User: My target is RNA polymerase subunit sigma-70 from unclassified Chloroflexota, possibly just one domain of it, and my binder is a nanobody.

Target: MLAYDERRALNELRELDAQAIGGGYDQYYPEVYRYVLYRIGDKVASEDIASDVFVRLLEAAQSGRGPQANLKGWLIGTASHAVADHLRRKYRRPVEAISESLPDHGPGLQAELDQREQHRSVQQAYAQLTPEQQNVLALRFGQGYSLEETASLLEKKVNAVKALQFRALAALQRQIGEANYE

Starting nanobody: QVQLVESGGGSVQAGGSLRLSCAASGTTLRIHVVGWFRQAPGKEREGVAALRTRIGITYYADSVKGRFTVSLDNAKNTVYLQMNSLKPEDTALYYCAAAGPFARGVLDPGNYDYWGQGTQVTVSA

The two are predicted to dock like this:
């Protein structure tokens, strides 16, 4: 198998070569899925949203608005928009469905129940953050991107990303603290 | 469980056409890619074409590009393989297979979870 050549893939996308889109999918779908899953927490919805990112790539290429450089950055930026669209629709419903997915457990049930309560609390706290705060945490900790990569994706200076990350972590900690006193 | 049933095989003269069908049933929400494979006597199973059903991305082996076309009818949960300009070397047992969204190398049979029983295609010189 030949190594993936992003520059050649970008040129072929501009020419609407269907195989270039398939190559981009093969290279980046797991990373896009991981980003979306971190933001949303629902495996099935995340698979659908990650697929939609590649539908948007095809549509952009067909309209001449496809990525010119940095395919990975374009895909993650598009995923951020797709997540935002999804979350706007979800605001019309309560967020109780997440807890219903937990199965019965064998030995160690009490410890597992305590962890499920902590996960639910963290998920609820994360959901209260601003979209910008949610995004910086997803990029830095969900994807493990460097400060430099995150800065490039967010079109911010590295120091601004550091400040945003700090505020996002502080806000998350406050939300977890508030949930624990309820 | 996903079940796949191929149909449309048969005998045809070189230069002719056939259309194969792969009808899916069961938990079809778990299907994100459908691949067509073929196995001639004495040879290993090889990938022919594939379709990422949610996106529409298609893949073709070099030996069939320009002659074969894969497509989807969502209403019938059926993927088609249109085979034109058939050659004797296309003679084989053709299988459809399905996998989830993480499958890479979609012309590699080792990356597929569900398989049909196969339909015979015979192309006479």
């Amino acid at each position: 198998m030949l190594a993936y050549d992003e520059r050649r893939a970008l040129n072929e996308l501009r020419e609407l070569d269907a195989q270039a889109i398939g190559g981009g999918y093969d290279q980046y779908y797991p990373e896009v899925y991981r980003y979306v899953l971190y933001r949303i927490g629902d495996k099935v919805a995340s698979e659908d949203i990650a697929s939609d990112v590649f539908v948007r790539l095809l549509e952009a290429a067909q309209s001449g608005r496809g990525p010119q450089a940095n395919l990975k950055g374009w895909l993650i930026g598009t995923a951020s928009h797709a997540v935002a669209d999804h979350l706007r629709r979800k605001y019309r419903r309560p967020v109780e469905a997440i807890s219903e997915s937990l199965p019965d457990h064998g030995p160690g049930l009490q410890a597992e129940l305590d962890q499920r309560e902590q996960h639910r609390s963290v998920q609820q706290a994360y959901a209260q953050l601003t979209p910008e705060q949610q995004n910086v945490l997803a990029l830095r900790f969900g994807q493990g991107y460097s400060l430099e990569e995150t800065a490039s994706l967010l079109e911010k200076k590295v120091n601004a990303v550091k400040a945003l990350q700090f505020r996002a972590l502080a806000a998350l900690q406050r939300q977890i603290g508030e949930a624990n006193y309820e | 469980q996903v079940q796949l049933v191929e149909s449309g095989g048969g005998s045809v003269q070189a230069g002719g056409s056939l259309r194969l069908s792969c009808a899916a049933s069961g938990t079809t929400l778990r299907i994100h890619v459908v691949g067509w494979f073929r196995q001639a006597p004495g040879k290993e199973r090889e990938g022919v074409a594939a379709l990422r059903t949610r996106i529409g991305i298609t893949y073709y082996a070099d030996s069939v590009k320009g002659r074969f076309t894969v497509s989807l009818d969502n209403a019938k949960n059926t993927v088609y393989l249109q085979m034109n300009s058939l050659k004797p070397e296309d003679t084989a047992l053709y299988y459809c297979a399905a996998a989830g969204p993480f499958a890479r190398g979609v012309l590699d049979p080792g990356n597929y979870d569900y398989w049909g029983q196969g339909t015979q295609v015979t192309v006479s010189a």

How does the nanobody sit?

Advisor: All structures and binding effects here are computed, not measured. Numbering runs sequentially along each chain, with no antibody scheme.

The nanobody lies against a helical surface. In CDR2, I55 and I57 cover a largely hydrophobic patch around target Y25, while R52 and R54 form salt bridges with target D26 and D48. In CDR3, P101 and F102 meet target Y29. Mutations are always in the nanobody, and each trial is compared with the parent, the best design so far.

User: Briefly: H32L/P101R/R104P and binding?

Advisor: H32, in CDR1, grazes target E47 and S51. P101 rests against target Y29 and E47, with a backbone hydrogen bond to Y25, and R104 hydrogen-bonds to the backbone of target D26. The prediction is essentially no effect, so the parent stays. None of the new residues holds a steady contact, but the pose shifts and nanobody R30 gains salt bridges with target E47 and D48, which may offset the losses.

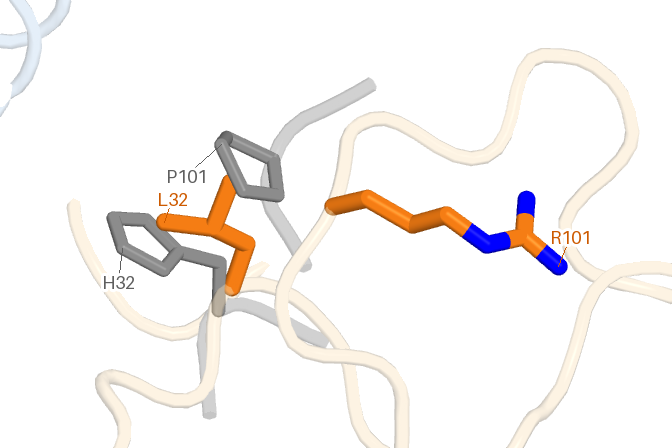
P101R and H32L, with the old binder laid onto the new pose, old side chains gray and new ones orange; target residues, blue in these close-ups, are too distant to be drawn. The close-ups each come from a single predicted structure, whose polar contacts are dashed; the text follows the consensus of the predictions, so the two can differ.

User: Good or bad for binding: R54I/R104H/G105K?

Advisor: R54 pairs with target D48, R104 bonds to target D26, and G105, in CDR3, only brushes D26. Very bad, the prediction says. I54 just skims target S51, H104 has no lasting contact, and K105 still only brushes D26. The lost salt bridge is a likely cause, since isoleucine offers an acid no charge.

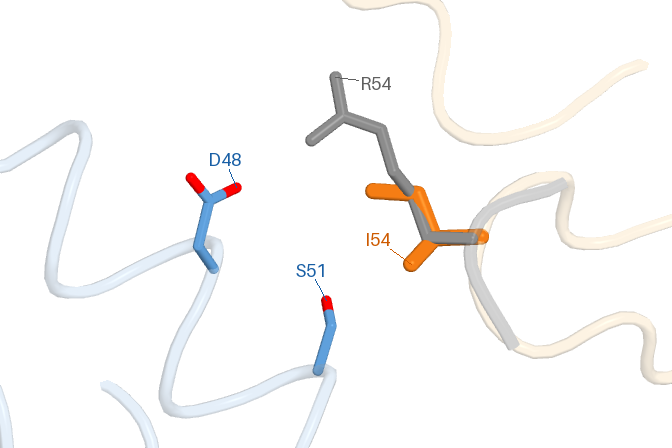
R54I with target D48 and S51.

User: Does the R54F/I55L variant enhance binding?

Advisor: R54 supplies the D48 salt bridge, and I55 nestles against target Y25, S51, F54 and V55. No, it sharply reduces predicted binding. No reliable pose emerges, so new contacts are unknown. Phenylalanine cannot replace the charge, and leucine's different branching may fit the patch less well.

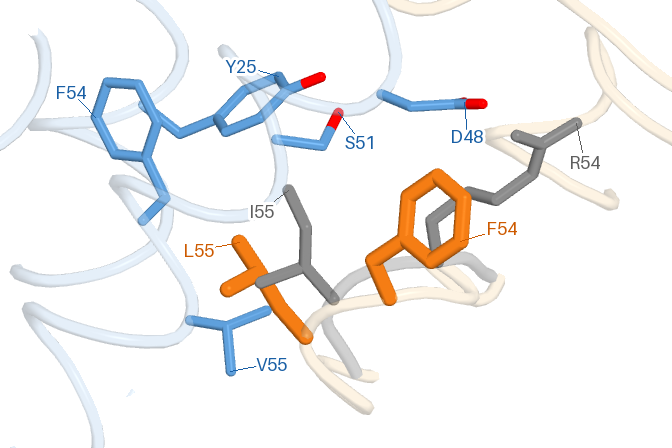
I55L and R54F with target Y25, D48, S51, F54 and V55.

User: Determine whether binding rises after Y59N/P101E.

Advisor: Y59, in CDR2, lies over target G22, and P101 meets target Y25, Y29 and E47. No, predicted binding falls steeply, and the placement becomes uncertain. Glutamate may be repelled by E47, while asparagine gives up tyrosine's broad ring.

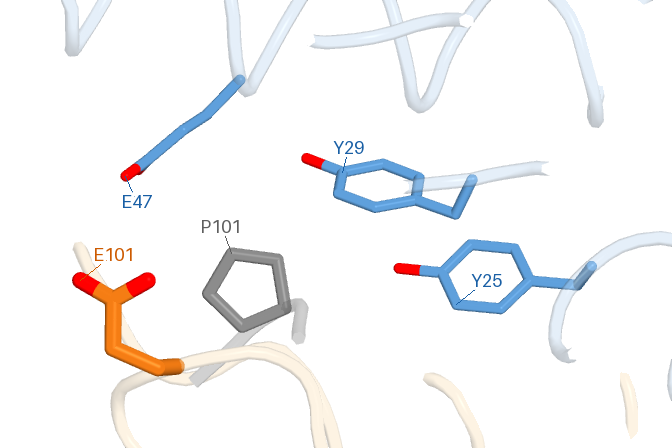
P101E, laid onto the earlier design's pose, with target Y25, Y29 and E47.

User: Briefly: R52H/R54S/I57P and binding?

Advisor: R52 leans on target Y25 and pairs with D26, R54 pairs with target D48, and I57 covers target I21, G22 and Y25. The change is predicted to impair binding severely, leaving no trustworthy pose. Removing both bridging arginines could be enough, and proline may also distort CDR2.

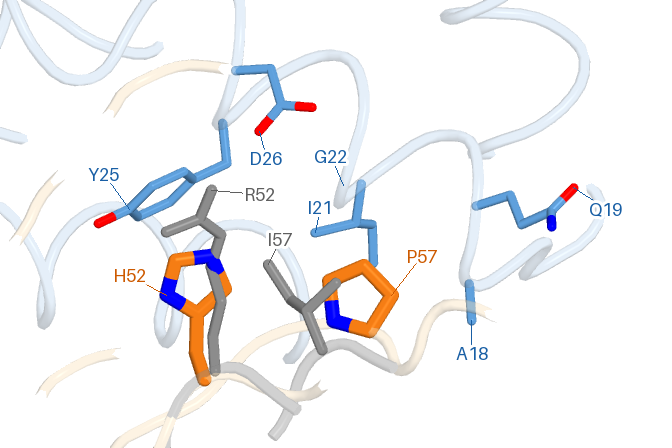
I57P and R52H, laid onto the earlier design's pose, with target I21, G22, Y25 and D26.

User: Good or bad for binding: I55V/Y59T/F102Y?

Advisor: I55 fills the patch by target F54, Y59 covers target G22, and F102 lies against target Y29, P30 and Y33. Bad, as modelled. V55 keeps the same partners, but T59 loses steady contact and Y102 no longer reaches P30. Two smaller side chains probably bury less surface, though no single mutation can be blamed.

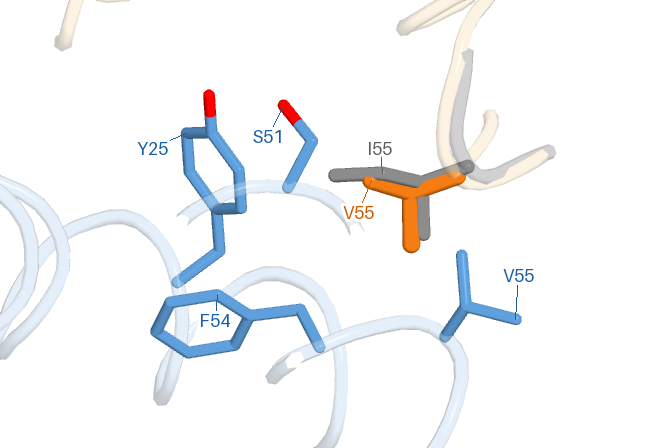
I55V with target Y25, S51, F54 and V55.

User: Does the I55D/I57W variant enhance binding?

Advisor: These two isoleucines cover target I21, G22, Y25, S51, F54 and V55 between them. No, computed binding is greatly reduced, with no dependable pose. Burying aspartate among hydrophobic groups is usually costly, and tryptophan may be too large to lie so near the helix.

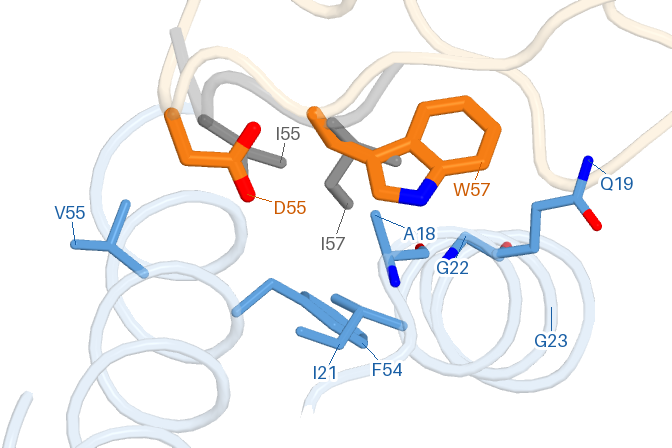
I57W and I55D, laid onto the earlier design's pose, with target I21, G22, F54 and V55.

User: Determine whether binding rises after R52W/I55W/P101V.

Advisor: All three original residues touch target Y25, and R52 also pairs with D26. No, it is predicted to fall a long way, and the nanobody finds no convincing position. Two tryptophans probably crowd Y25, and neither can form the salt bridge.

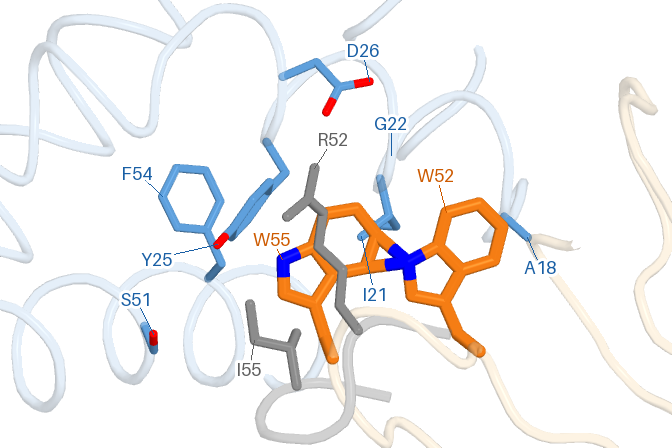
I55W and R52W with target I21, Y25, D26 and F54.

User: Briefly: I57L/Y59L and binding?

Advisor: I57 touches target I21, G22 and Y25, and Y59 touches G22. The pair improves predicted binding and becomes the parent. L57 now meets target A18 and I21, L59 meets target Q19, and nanobody R104 settles against target D26. Leucine branches farther from the backbone than isoleucine, which may help it reach the small, nonpolar A18, but this trial cannot divide the credit.

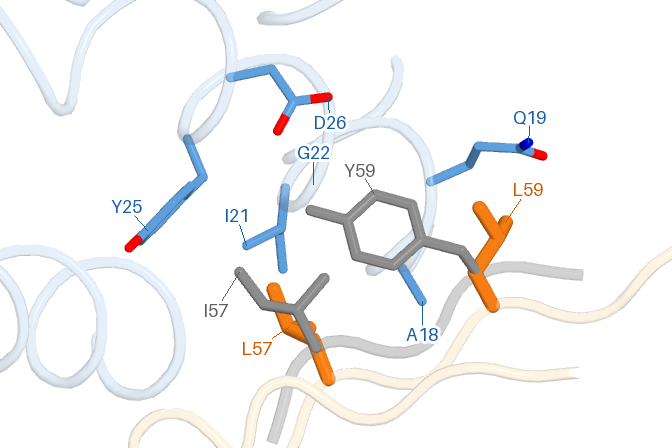
I57L and Y59L with target A18, Q19, I21, G22 and Y25.

User: Good or bad for binding: R52Y/I55L/L59F?

Advisor: In this parent, R52 contacts target Y25 and D26, I55 target Y25, F54 and V55, and L59 target Q19. The predicted effect is very bad. Y52 touches G22, Y25 and D26, L55 keeps the same partners, and F59 adds A18. However, the D26 salt bridge becomes a neutral hydrogen bond, nanobody P101 loses target Y25 and E47, and nanobody F102 loses target Y29. The new contacts apparently cannot make up for the missing charge and loosened CDR3.

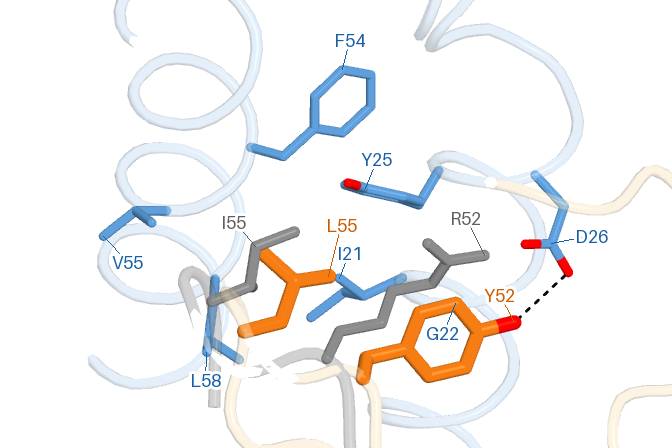
I55L and R52Y with target G22, Y25, D26, F54 and V55.

User: Does the R54K/P101R variant enhance binding?

Advisor: R54 bridges to target D48, and P101 sits by target Y25, Y29 and E47. No, it reduces modelled binding. K54 touches target S51 instead of D48, R101 finds no steady partner, and nanobody L57 and F102 let go of target A18 and Y33, respectively. Positive charge alone seems insufficient at 54, where arginine's longer reach and forked tip may matter.

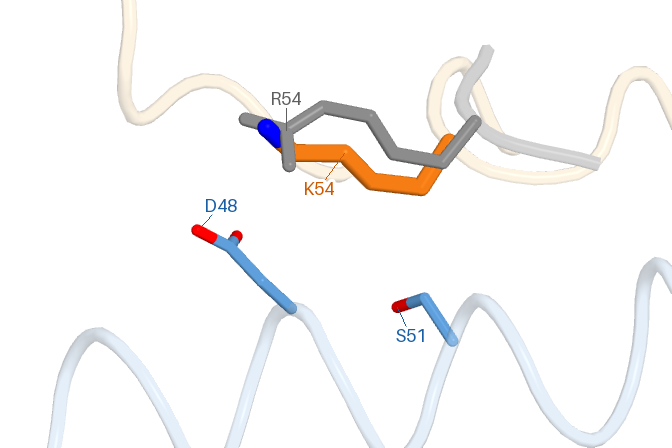
R54K with target D48 and S51.

User: Determine whether binding rises after L59Y/P101R/G105N.

Advisor: L59 touches target Q19, P101 target Y25, Y29 and E47, and G105 grazes target D26. No, the prediction has it falling. The pose shifts and Y59 hydrogen-bonds to D26, but R101 and N105 hold nothing steadily, and the contacts with target A18 and Y33 go again. Losing proline may unseat CDR3, a cost that the new R30 salt bridges perhaps masked in the first trial.

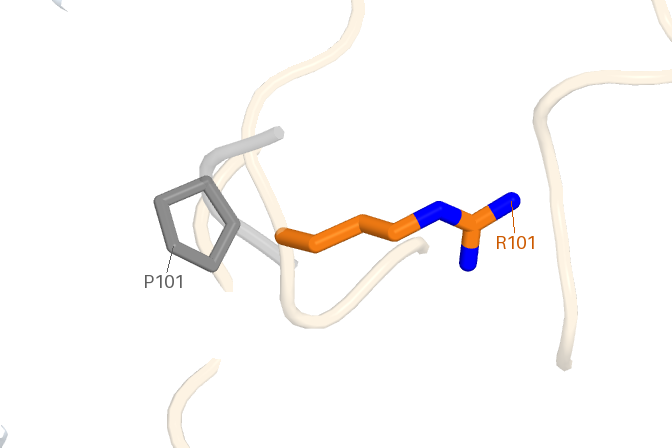
P101R, with the old binder laid onto the new pose and no target residue near enough to draw.

User: Briefly: H32F/R54K and binding?

Advisor: H32 lightly touches target E47, D48 and S51, next to the R54 salt bridge. The pair is expected to impair binding badly, and yields no credible pose. Lysine may again miss D48, and phenylalanine offers no hydrogen bonding to this acidic edge.

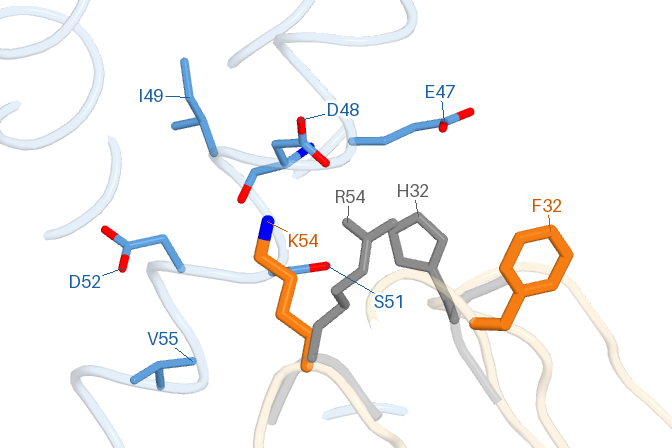
R54K and H32F, laid onto the earlier design's pose, with target E47, D48 and S51.

User: Good or bad for binding: I55T/F102N/R104N?

Advisor: I55 covers target Y25, F54 and V55, F102 meets target Y29 and Y33, and R104 rests on target D26 and bonds to its backbone. Very bad in the prediction, with the pose unresolved. Small polar side chains probably serve both aromatic patches poorly.

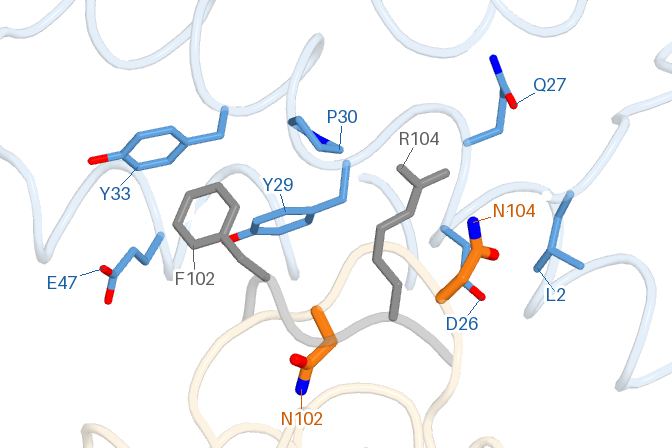
F102N and R104N, laid onto the earlier design's pose, with target D26, Y29, P30 and Y33.

User: Does the R30E/L59Y/G105Q variant enhance binding?

Advisor: R30, in CDR1, has no steady contact in the parent, L59 touches target Q19, and G105 skims target D26. Yes, it enhances predicted binding and becomes the parent. Y59 returns to target G22, where the missing side chain leaves room for a ring. Q105 makes a backbone hydrogen bond to D26, and nanobody H32 now touches and hydrogen-bonds to target E47. These added bonds plausibly help, though no mutation is isolated. E30 holds no steady contact, so its role is unexplained.

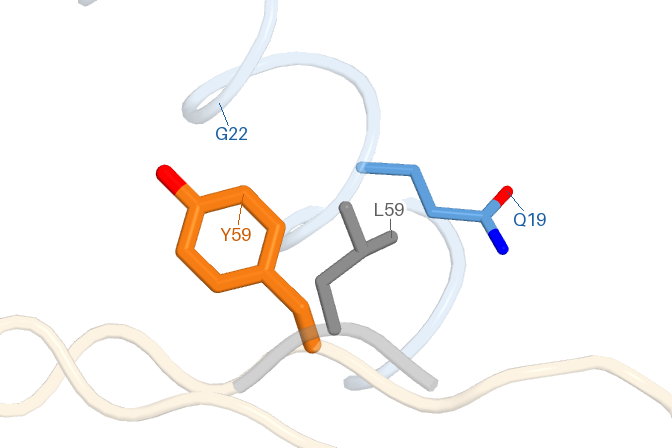
L59Y with target Q19 and G22.

User: Determine whether binding rises after R104Y/Q105R.

Advisor: R104 lies against target D26, and Q105 makes the backbone hydrogen bond to it. No, computed binding drops heavily, and no firm pose remains. Changing both neighbors may disturb the loop's fit around D26, even with an arginine still nearby.

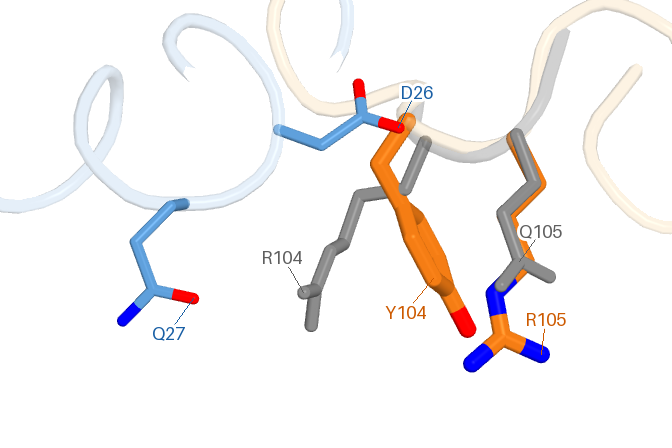
R104Y and Q105R, laid onto the earlier design's pose, with target D26 and Q27.

User: Briefly: L57I/T58I and binding?

Advisor: L57 meets target A18 and I21, and T58, also in CDR2, just brushes A18. The change impairs predicted binding. I57 trades A18 for target G22, I58 remains marginal, and nanobody Q105 loses its bond to target D26. This fits a preference for leucine at 57, although T58I may contribute.

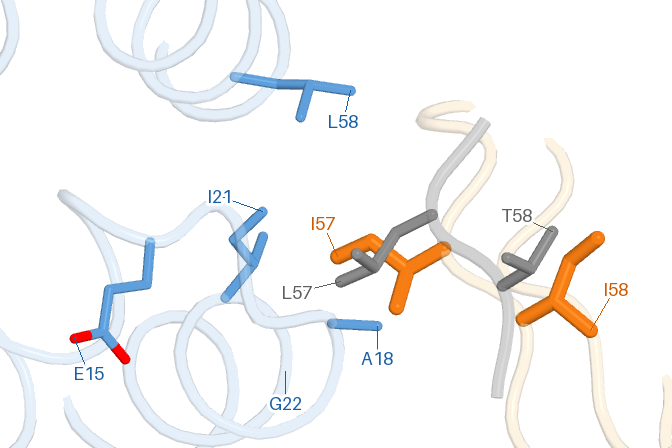
L57I and T58I with target A18, I21 and G22.

User: Which design is best overall?

Advisor: The current parent, which carries R30E/I57L/G105Q relative to the start, with Y59 restored. It is predicted to bind far better than the starting design, and its modelled interface is confident.

Final nanobody: QVQLVESGGGSVQAGGSLRLSCAASGTTLEIHVVGWFRQAPGKEREGVAALRTRIGLTYYADSVKGRFTVSLDNAKNTVYLQMNSLKPEDTALYYCAAAGPFARQVLDPGNYDYWGQGTQVTVSA

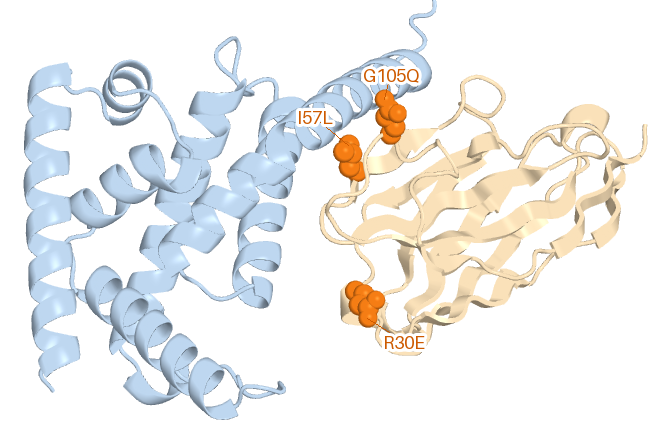
The final complex, target pale blue and binder pale orange, with side chains that differ from the start as orange spheres.

User: What does this target want from a binder?

Advisor: The predictions favor a hydrophobic center flanked by polar partners for the target's acids. In CDR2, that means isoleucine at 55 against target Y25, F54 and V55, leucine at 57 against target A18 and I21, and arginines at 52 and 54 for target D26 and D48. Position 59 accommodates tyrosine or leucine.

In CDR3, they favor proline at 101 and phenylalanine at 102 along target Y29, P30 and Y33, with arginine at 104 and glutamine at 105 beside target D26. In CDR1, histidine at 32 can hydrogen-bond to target E47.

They disfavor replacing either CDR2 arginine, even with lysine at 54, putting polar or bulky residues at 55, and placing an acid at 101. Because every trial combines mutations, these preferences are inferences from recurring patterns.